User: Which surface does this nanobody cover on its target, a Rho termination factor N-terminal domain-containing protein from Fusobacterium?

Target sequence: MIVKALEKIRHNEIVYEKNSIFEVDQHSGEVLIKKKAAEIVEENVDQEDELEKMTVAELKQKAEKLGIDLKATKKDDIIAEIKEVTNEL

Starting nanobody: QVKLEESGGGLVQAGRSLRLSCAASEHLDGLRILGWFRQAPGKERESVAVINNRNGMISYADSVKGRFTISRDNAKKTLYLQMNSLKPEDTAVYYCAATDLGMPGKFSWGQGTQVTVSS

Backbone model:
């Protein structure tokens, strides 16, 4: 989850000033939003766009780093395999 | 994880400029958050400047806004921080950091580069 700080935030020993953009886990992000300390940045649409801009070689490197044993060879199918793992995390 | 290596730190007089570089082990396009952070002695690490790679949004800490500029060069796999009008309070170790699409919320950190601004 990518969020924008609405006030000064200390998270995981890092200080984020007001209006700073930073990434947190889903649970931490939801807590910050409920407190009105941060607001969500549009992340889910951008995640799909990021993968589609990558080459097949870059997608394979990303899958290897995630520990994904890719079965597909077509770009669209490789993206689908990566999304299935990252969306469930 | 991406490996990051900072360079360009040093001793400079107040009011002068310095440019930091951060070399990445992989293409920057696969990263979600790219940024510069700093830590002064006895203080917590703080965000300085961040690029959201998904939409191109850039954020700056209020203390550096108008003086510092973050940029990137995809061909060189390099993130930059141009620091103008430096002040003694900018003295810190500067770190490059990035998050990856596959590991949301997990930063990879560089080793840091010292910036010292004398009055």
């Amino acid at each position: 989850m990518i969020v924008k700080a609405l006030e000064k935030i200390r998270h995981n020993e890092i200080v984020y000033e007001k209006n700073s953009i930073f990434e947190v886990d889903q649970h931490s992000g939801e807590v910050l939003i409920k407190k009105k300390a941060a607001e969500i940045v549009e992340e889910n649409v951008d995640q799909e766009d990021e993968l589609e801009k990558m080459t097949v070689a870059e997608l394979k490197q990303k899958a290897e780093k995630l520990g994904i044993d890719l079965k597909a060879t077509k770009k669209d199918d490789i993206i689908a395999e990566i999304k299935e793992v990252t969306n469930e995390l | 994880q991406v490996k990051l290596e900072e360079s360009g730190g040093g001793l400079v007089q107040a009011g002068r400029s310095l440019r930091l570089s951060c070399a990445a082990s992989e293409h920057l396009d696969g990263l979600r958050i790219l940024g510069w952070f700093r830590q002064a002695p006895g203080k917590e690490r703080e965000s300085v400047a961040v690029i959201n790679n998904r939409n191109g949004m850039i954020s700056y800490a209020d203390s550096v806004k108008g003086r510092f500029t973050i940029s990137r060069d995809n061909a060189k796999k390099t993130l930059y921080l141009q620091m103008n009008s430096l002040k003694p309070e900018d003295t810190a170790v500067y770190y490059c950091a990035a998050t990856d699409l596959g590991m949301p919320g997990k930063f990879s950190w560089g080793q840091g580069t010292q910036v010292t601004v004398s009055s």

Reply: It covers a group of strands and the neighbouring helices. The framework lies along target residues Ile14 to Glu17, CDR2 sits over target Ile21, and CDR1 and CDR3 reach target Glu23, Lys62 and Lys65. Numbering is sequential along each chain, with no antibody scheme. All structures and changes in binding here are computed, not measured. Each mutant is made from and compared with the baseline, the best design so far.

User: What does the binder replacement Met57Glu do in CDR2?

Reply: It outperforms the start in silico and becomes the baseline. Methionine packs against target Ile21. Glutamate keeps that contact and adds a salt bridge to target Lys4, so the gain probably comes from pairing opposite charges.

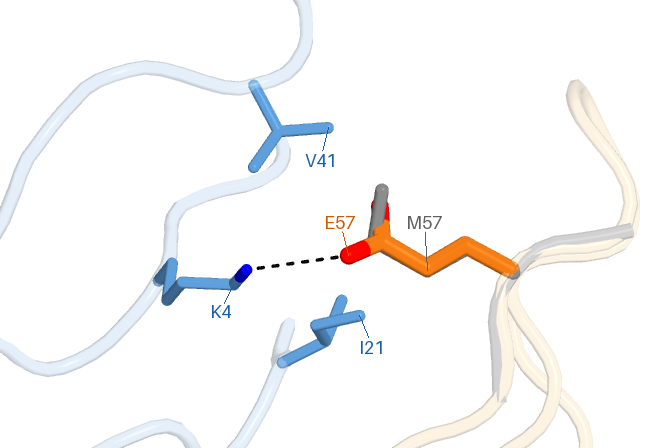
Met57Glu near target Lys4 and Ile21, with the old side chain gray, the new one orange and target residues blue. Only one of the repeated predictions is pictured each time, with dashes for its possible hydrogen bonds; the text goes by what most predictions agree on, which may be fewer bonds.

User: What about Ile33Val with Thr99Ile?

Reply: This mutant is a poorer predicted binder. In the baseline, Ile33 rests on target Ile2 and Thr99 hydrogen-bonds to target Glu23. Valine is shorter and isoleucine has no hydroxyl, but without a reliable pose neither can be blamed.

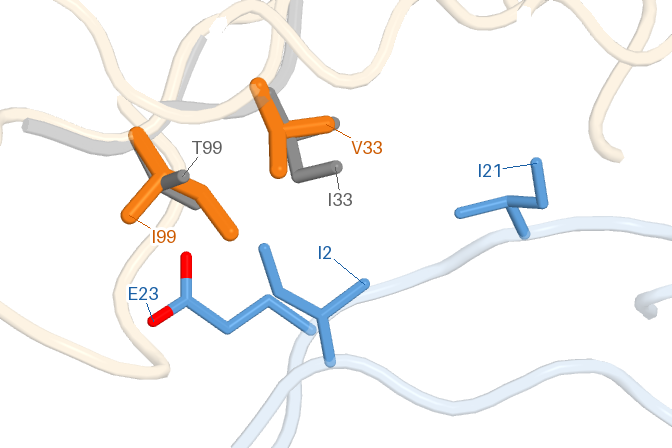
Ile33Val and Thr99Ile near target Ile2, Ile21 and Glu23.

User: And Arg32Glu, Ile33Leu and Gly105Asp together?

Reply: The modelled interface deteriorates sharply, and the binder's placement is uncertain. Arg32 and the Gly105 backbone both engage target Glu23 in the baseline. Putting two acids there plausibly causes repulsion, which could mask any effect of Leu33.

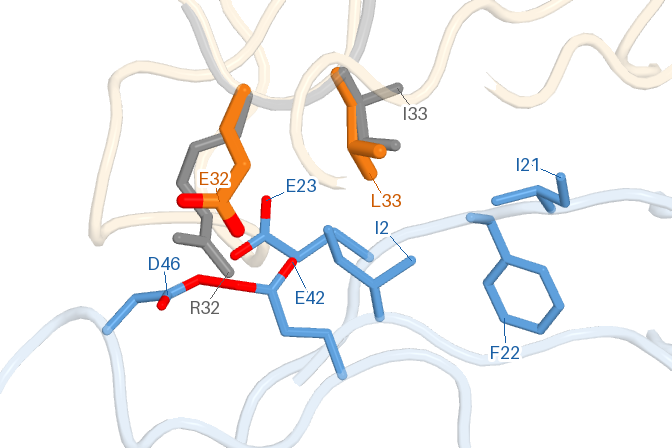
Arg32Glu and Ile33Leu near target Ile2, Glu23 and Glu42.

User: How does Arg32Gln fare with Asn52Leu?

Reply: It underperforms in silico, with no dependable pose. Glutamine cannot reproduce the arginine's salt bridge to target Glu23, which may matter, though leucine also replaces a polar residue that just grazes target Ile21.

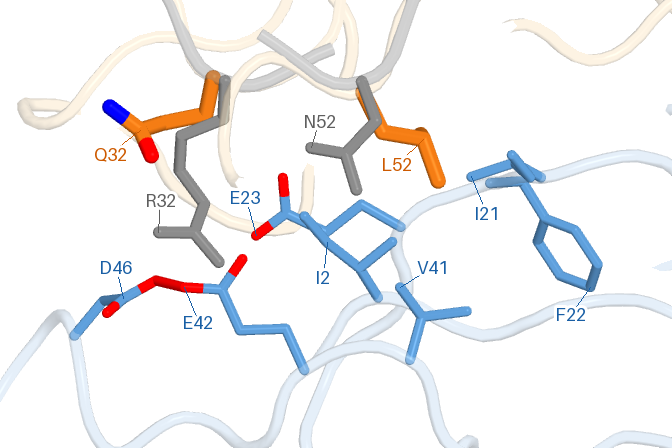
Arg32Gln and Asn52Leu near target Ile21, Glu23 and Glu42.

User: What happens with Glu57Leu, Thr99Val and Gly105Tyr?

Reply: The result is a poorer predicted binder. The replacements remove the charge facing target Lys4, delete a hydroxyl bonded to target Glu23, and add a ring beside that glutamate. No trustworthy pose emerges to separate these effects.

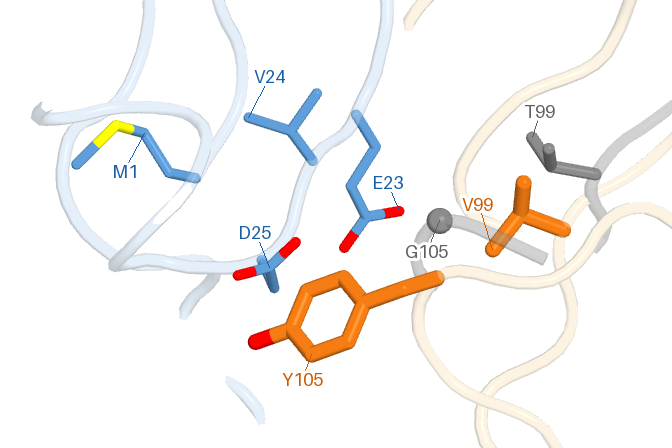
Gly105Tyr and Thr99Val near target Glu23, Val24 and Asp25.

User: What about Gly102Leu alone, in CDR3?

Reply: The modelled interface improves, and this becomes the baseline. Glycine only brushes target Lys62, whereas leucine packs against target Gln47, Leu51 and Lys62 and hydrogen-bonds to Gln47 through its backbone. Filling space against the helices probably helps, even though binder Glu57 loses its salt bridge.

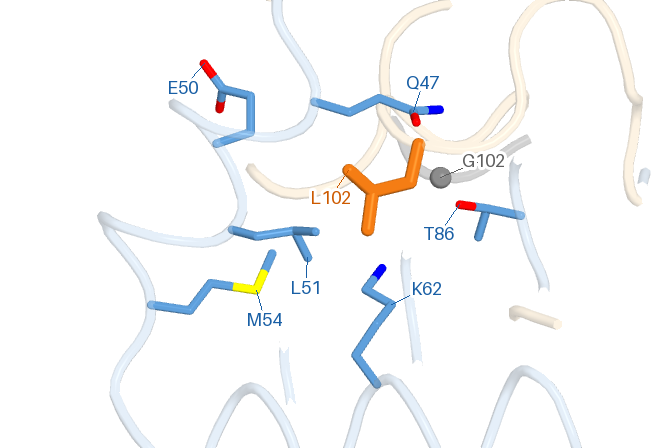
Gly102Leu near target Gln47, Leu51 and Lys62.

User: And Arg54Pro, Asp100Ala and Gly105Arg?

Reply: That mutant underperforms badly in silico and has no reliable pose. Alanine cannot keep Asp100's salt bridge to target Lys62, proline may distort CDR2 where Arg54 meets target Val45, and arginine may crowd position 105. Any of these could contribute.

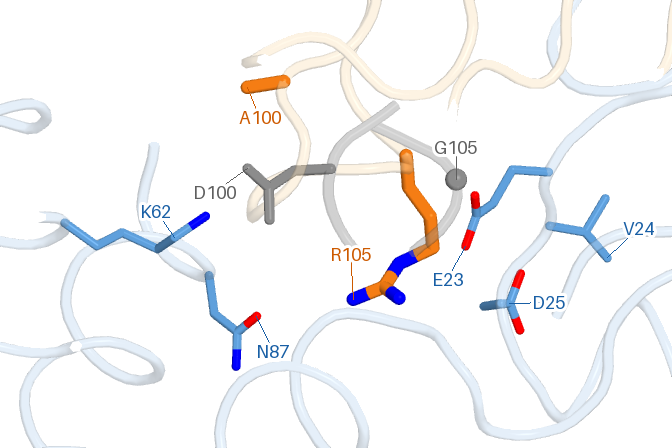
Gly105Arg and Asp100Ala near target Glu23, Asp25 and Lys62.

User: What do Glu26Trp, Thr99Asn and Pro104Thr do?

Reply: The modelled interface deteriorates. The binder shifts, and its packing on target Lys65 from position 26, its hydrogen bond to target Glu23 from 99 and its packing on target Asn44 from 104 all fall away. The new side chains make only glancing contacts.

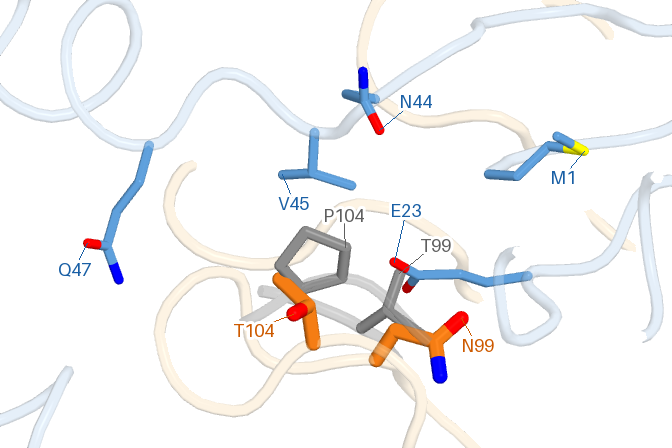
Pro104Thr and Thr99Asn near target Glu23 and Asn44.

User: How about Ile33Leu, Pro104Tyr and Phe107Trp?

Reply: Together they give a better predicted binder, which is carried forward. Ile33 rests on target Ile2, while Leu33 also reaches target Ile21, Phe22 and Glu23. Trp107 packs on Phe22 and hydrogen-bonds to target Tyr16, which the phenylalanine hardly touches. Tyr104 makes little contact, and binder Glu57 regains its salt bridge. Fuller coverage of the strands is a likely explanation, though no replacement is isolated.

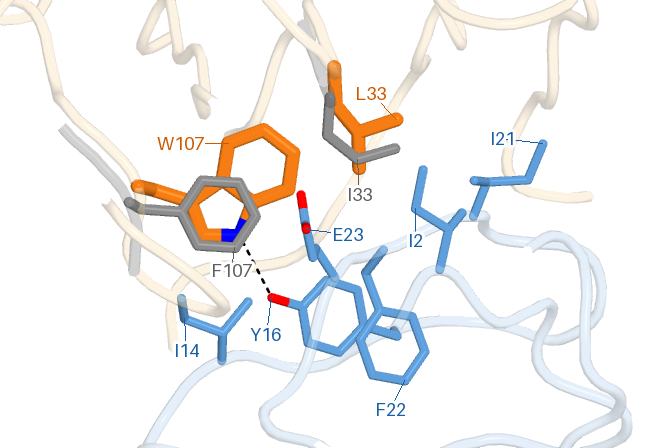
Ile33Leu and Phe107Trp near target Tyr16, Ile21 and Phe22.

User: What about Thr99Arg with Asp100Gln?

Reply: It is a much poorer predicted binder, with no credible pose. Arginine might seem suited to target Glu23, but it is far longer than the threonine bonded there, and glutamine gives up the charge that pairs with target Lys62.

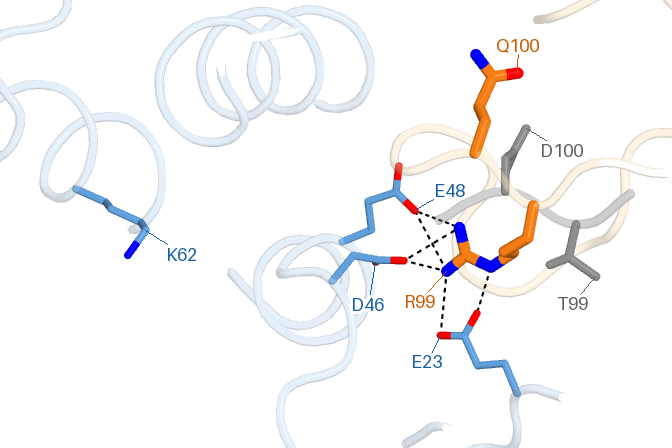
Thr99Arg and Asp100Gln near target Glu23 and Lys62.

User: And Thr99Ile with Leu101Val?

Reply: This pair outperforms the baseline in silico and replaces it. Ile99 loses the hydrogen bond to target Glu23, so that bond appears dispensable. Val101 keeps the packing on target Glu50 and adds a backbone hydrogen bond to target Gln47. Binder His27 and Gly30 gain bonds to target Glu58 and Lys62, suggesting that the loops settle differently, although Leu33 loses some packing.

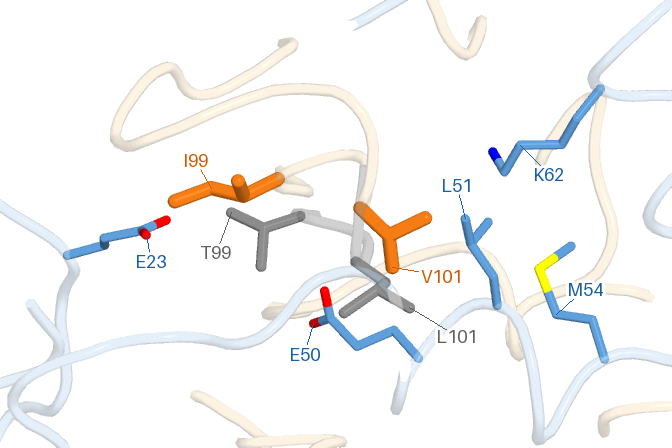
Leu101Val and Thr99Ile near target Glu23, Glu50 and Lys62.

User: What do Asp29Thr and Arg32His do in CDR1?

Reply: The modelled interface deteriorates greatly. Thr29 turns a like-charge encounter with target Glu58 into a hydrogen bond, which looks helpful. However, His32 trades arginine's salt bridges with target Glu23 and Glu50 for a hydrogen bond to target Glu42. Losing the positive charge among these acids is the likelier cause.

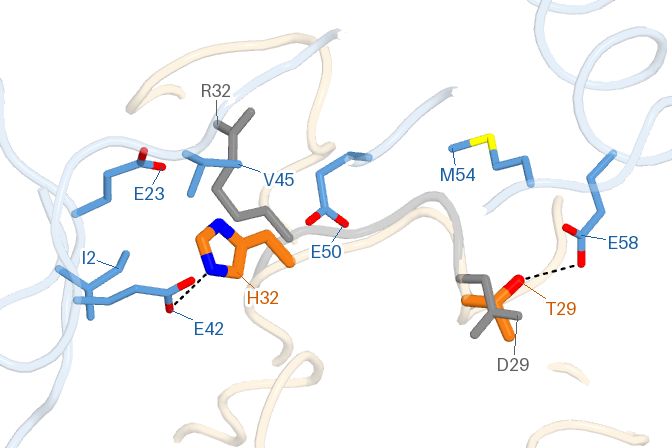
Arg32His and Asp29Thr near target Glu23, Glu50 and Glu58.

User: How does Leu102Thr fare with Tyr104Pro?

Reply: It is a better predicted binder and becomes the baseline. Thr102 keeps leucine's contact with target Leu66 but drops those with target Lys62 and Thr86. The restored Pro104 rests on target Leu89, whereas tyrosine meets target Val45. These contacts do not readily explain the gain, though proline may steady the loop.

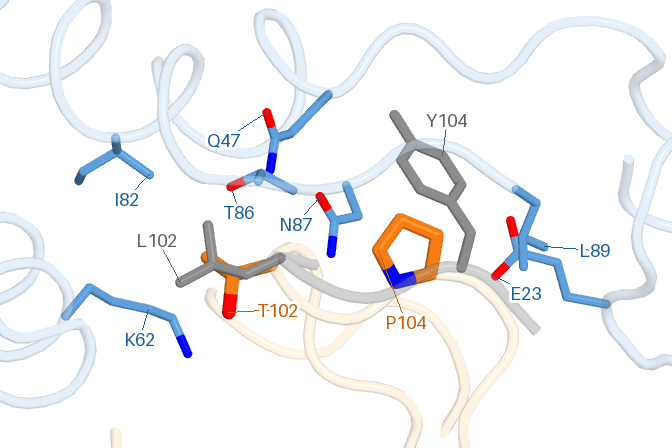
Leu102Thr and Tyr104Pro near target Lys62, Thr86 and Leu89.

User: What about Val101Leu with Thr102Phe?

Reply: In silico, it underperforms by a wide margin. Phe102 reaches well beyond target Leu66 to Leu51, Met54, Leu59 and Ile82, but Leu101 loses valine's packing on target Lys62, and CDR1 loses bonds to target Glu58 and Lys65. The ring may wedge between the helices at the expense of the surrounding fit.

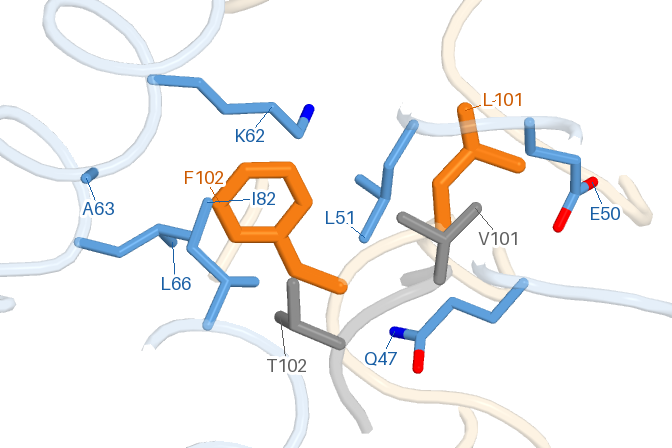
Thr102Phe and Val101Leu near target Leu51, Lys62, Leu66 and Ile82.

User: And Ser59Thr with Gly105Ala?

Reply: Predicted binding is about the same, so the baseline stays. Thr59 keeps serine's hydrogen bond to the target Asn19 backbone, and Ala105 keeps glycine's backbone bond to target Glu23. Both add a little packing, while binder Arg54 loses a hydrogen bond.

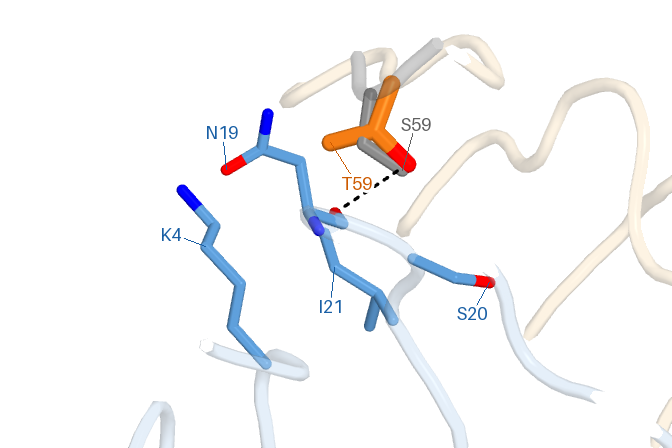
Ser59Thr near target Asn19, Ser20 and Ile21.

User: What happens with Asn52Ile, Thr102Leu and Gly105Leu?

Reply: The modelled interface deteriorates markedly. Each larger side chain touches more of the target: Ile52 adds Ile2, Leu102 adds Gln47, Leu51 and Lys62, and Leu105 packs along Glu23 to Asp25. Yet binder His27 leaves target Glu58 and binder Arg32 loses packing on target Glu50, so the combined bulk may displace CDR1.

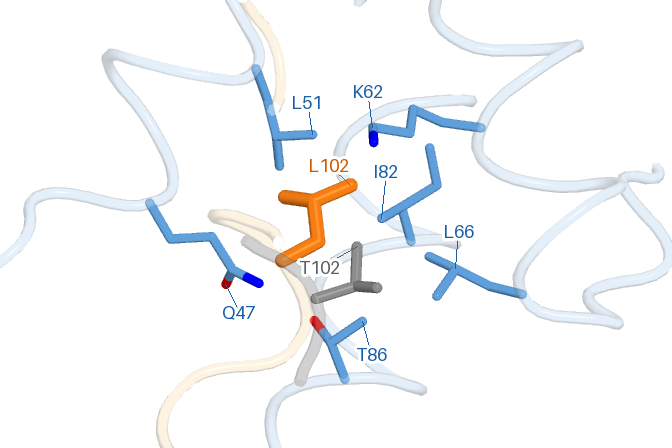
Thr102Leu near target Gln47, Leu51 and Lys62.

User: What does His27Gln do alone?

Reply: It roughly matches the baseline in silico and is not kept. Glutamine still packs against target Glu58 but lacks histidine's hydrogen bond, suggesting that this bond contributes little by itself.

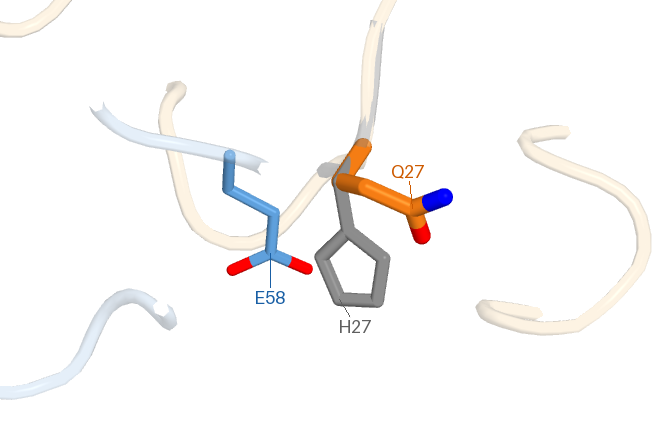
His27Gln beside target Glu58.

User: How about Asp29Leu with Asp100Tyr?

Reply: This is a far poorer predicted binder. The pose shifts, and neither new residue holds a lasting contact. The salt bridge from Asp100 to target Lys62 disappears, as do those from binder Glu26 to target Lys62 and Lys65. Since Asp29 only skims the target, losing Asp100 seems the likelier cause.

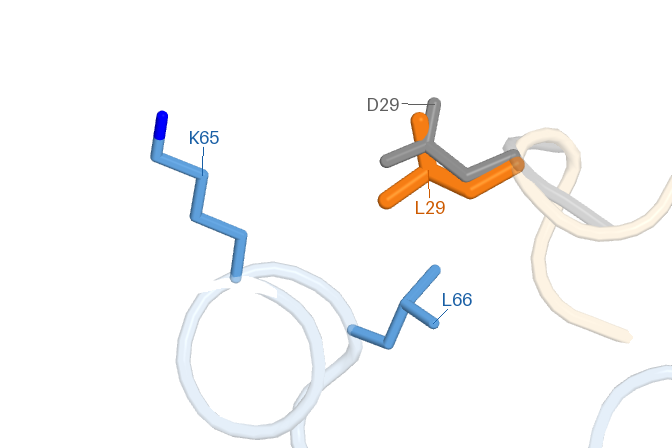
Asp29Leu with target Lys65 and Leu66.

User: And Asn52Thr with Asp100Glu?

Reply: The mutant underperforms heavily in silico. Thr52 still packs on target Ile21 and Glu100 still pairs with target Lys62, but binder Arg54 loses contacts with target Glu42, Asp46 and Glu50. Either replacement might disturb the loop geometry, so keeping local contacts is apparently not enough.

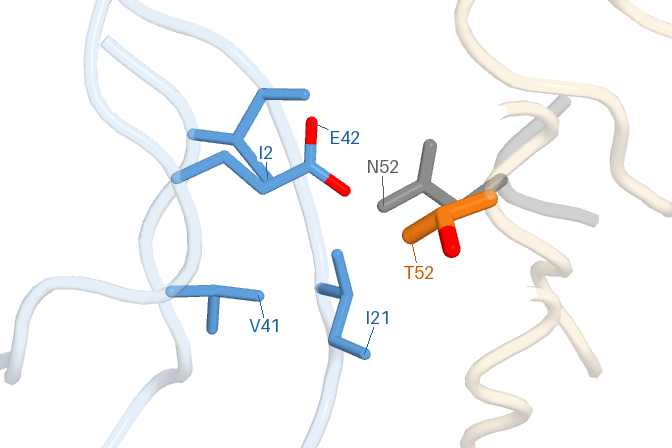
Asn52Thr near target Ile21 and Glu42.

User: Which design is best overall, and what does this target want from a binder?

Reply: The best is the baseline reached with Leu102Thr and Tyr104Pro. It is a far better predicted binder than the start, with a confidently modelled interface, and its net replacements are Ile33Leu, Met57Glu, Thr99Ile, Leu101Val, Gly102Thr and Phe107Trp.

Final nanobody: QVKLEESGGGLVQAGRSLRLSCAASEHLDGLRLLGWFRQAPGKERESVAVINNRNGEISYADSVKGRFTISRDNAKKTLYLQMNSLKPEDTAVYYCAAIDVTMPGKWSWGQGTQVTVSS

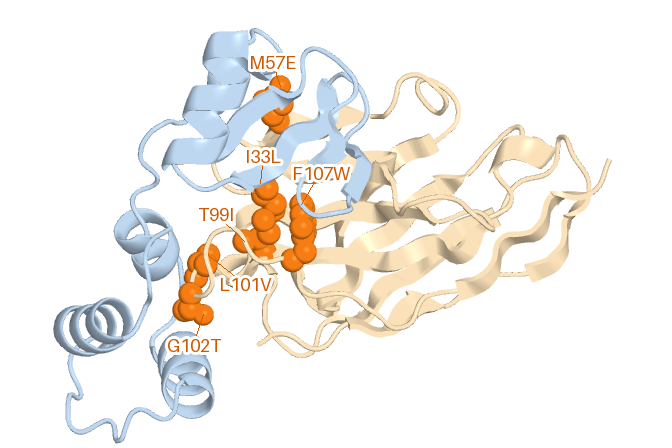
The whole final complex, with the target pale blue, the binder pale orange and side chains that differ from the start as orange spheres.

The predictions favor matched charges. Binder Arg32 and Arg54 face the target's acids, including Glu23, Glu42 and Glu50, while binder Glu26 and Asp100 meet target Lys62, Glu26 also meets Lys65, and binder Glu57 meets target Lys4. Every mutant replacing Arg32, Asn52 or Asp100 fares worse, although always with other changes present.

Along the strands, the predictions favor binder Leu33 on target Phe22 and Trp107 bonded to target Tyr16. The unvaried framework adds packing from Phe37 and Trp109 on target Ile14, and backbone bonds from Arg45 and Ser47 to target Val15.

In CDR3, they favor compact, branched side chains, with Ile99, Val101 and Thr102, followed by Pro104 and glycine or alanine at 105. They argue against removing the paired charges, putting an aromatic ring at 102 or anything larger than alanine at 105, and adding bulk merely to touch more of the target.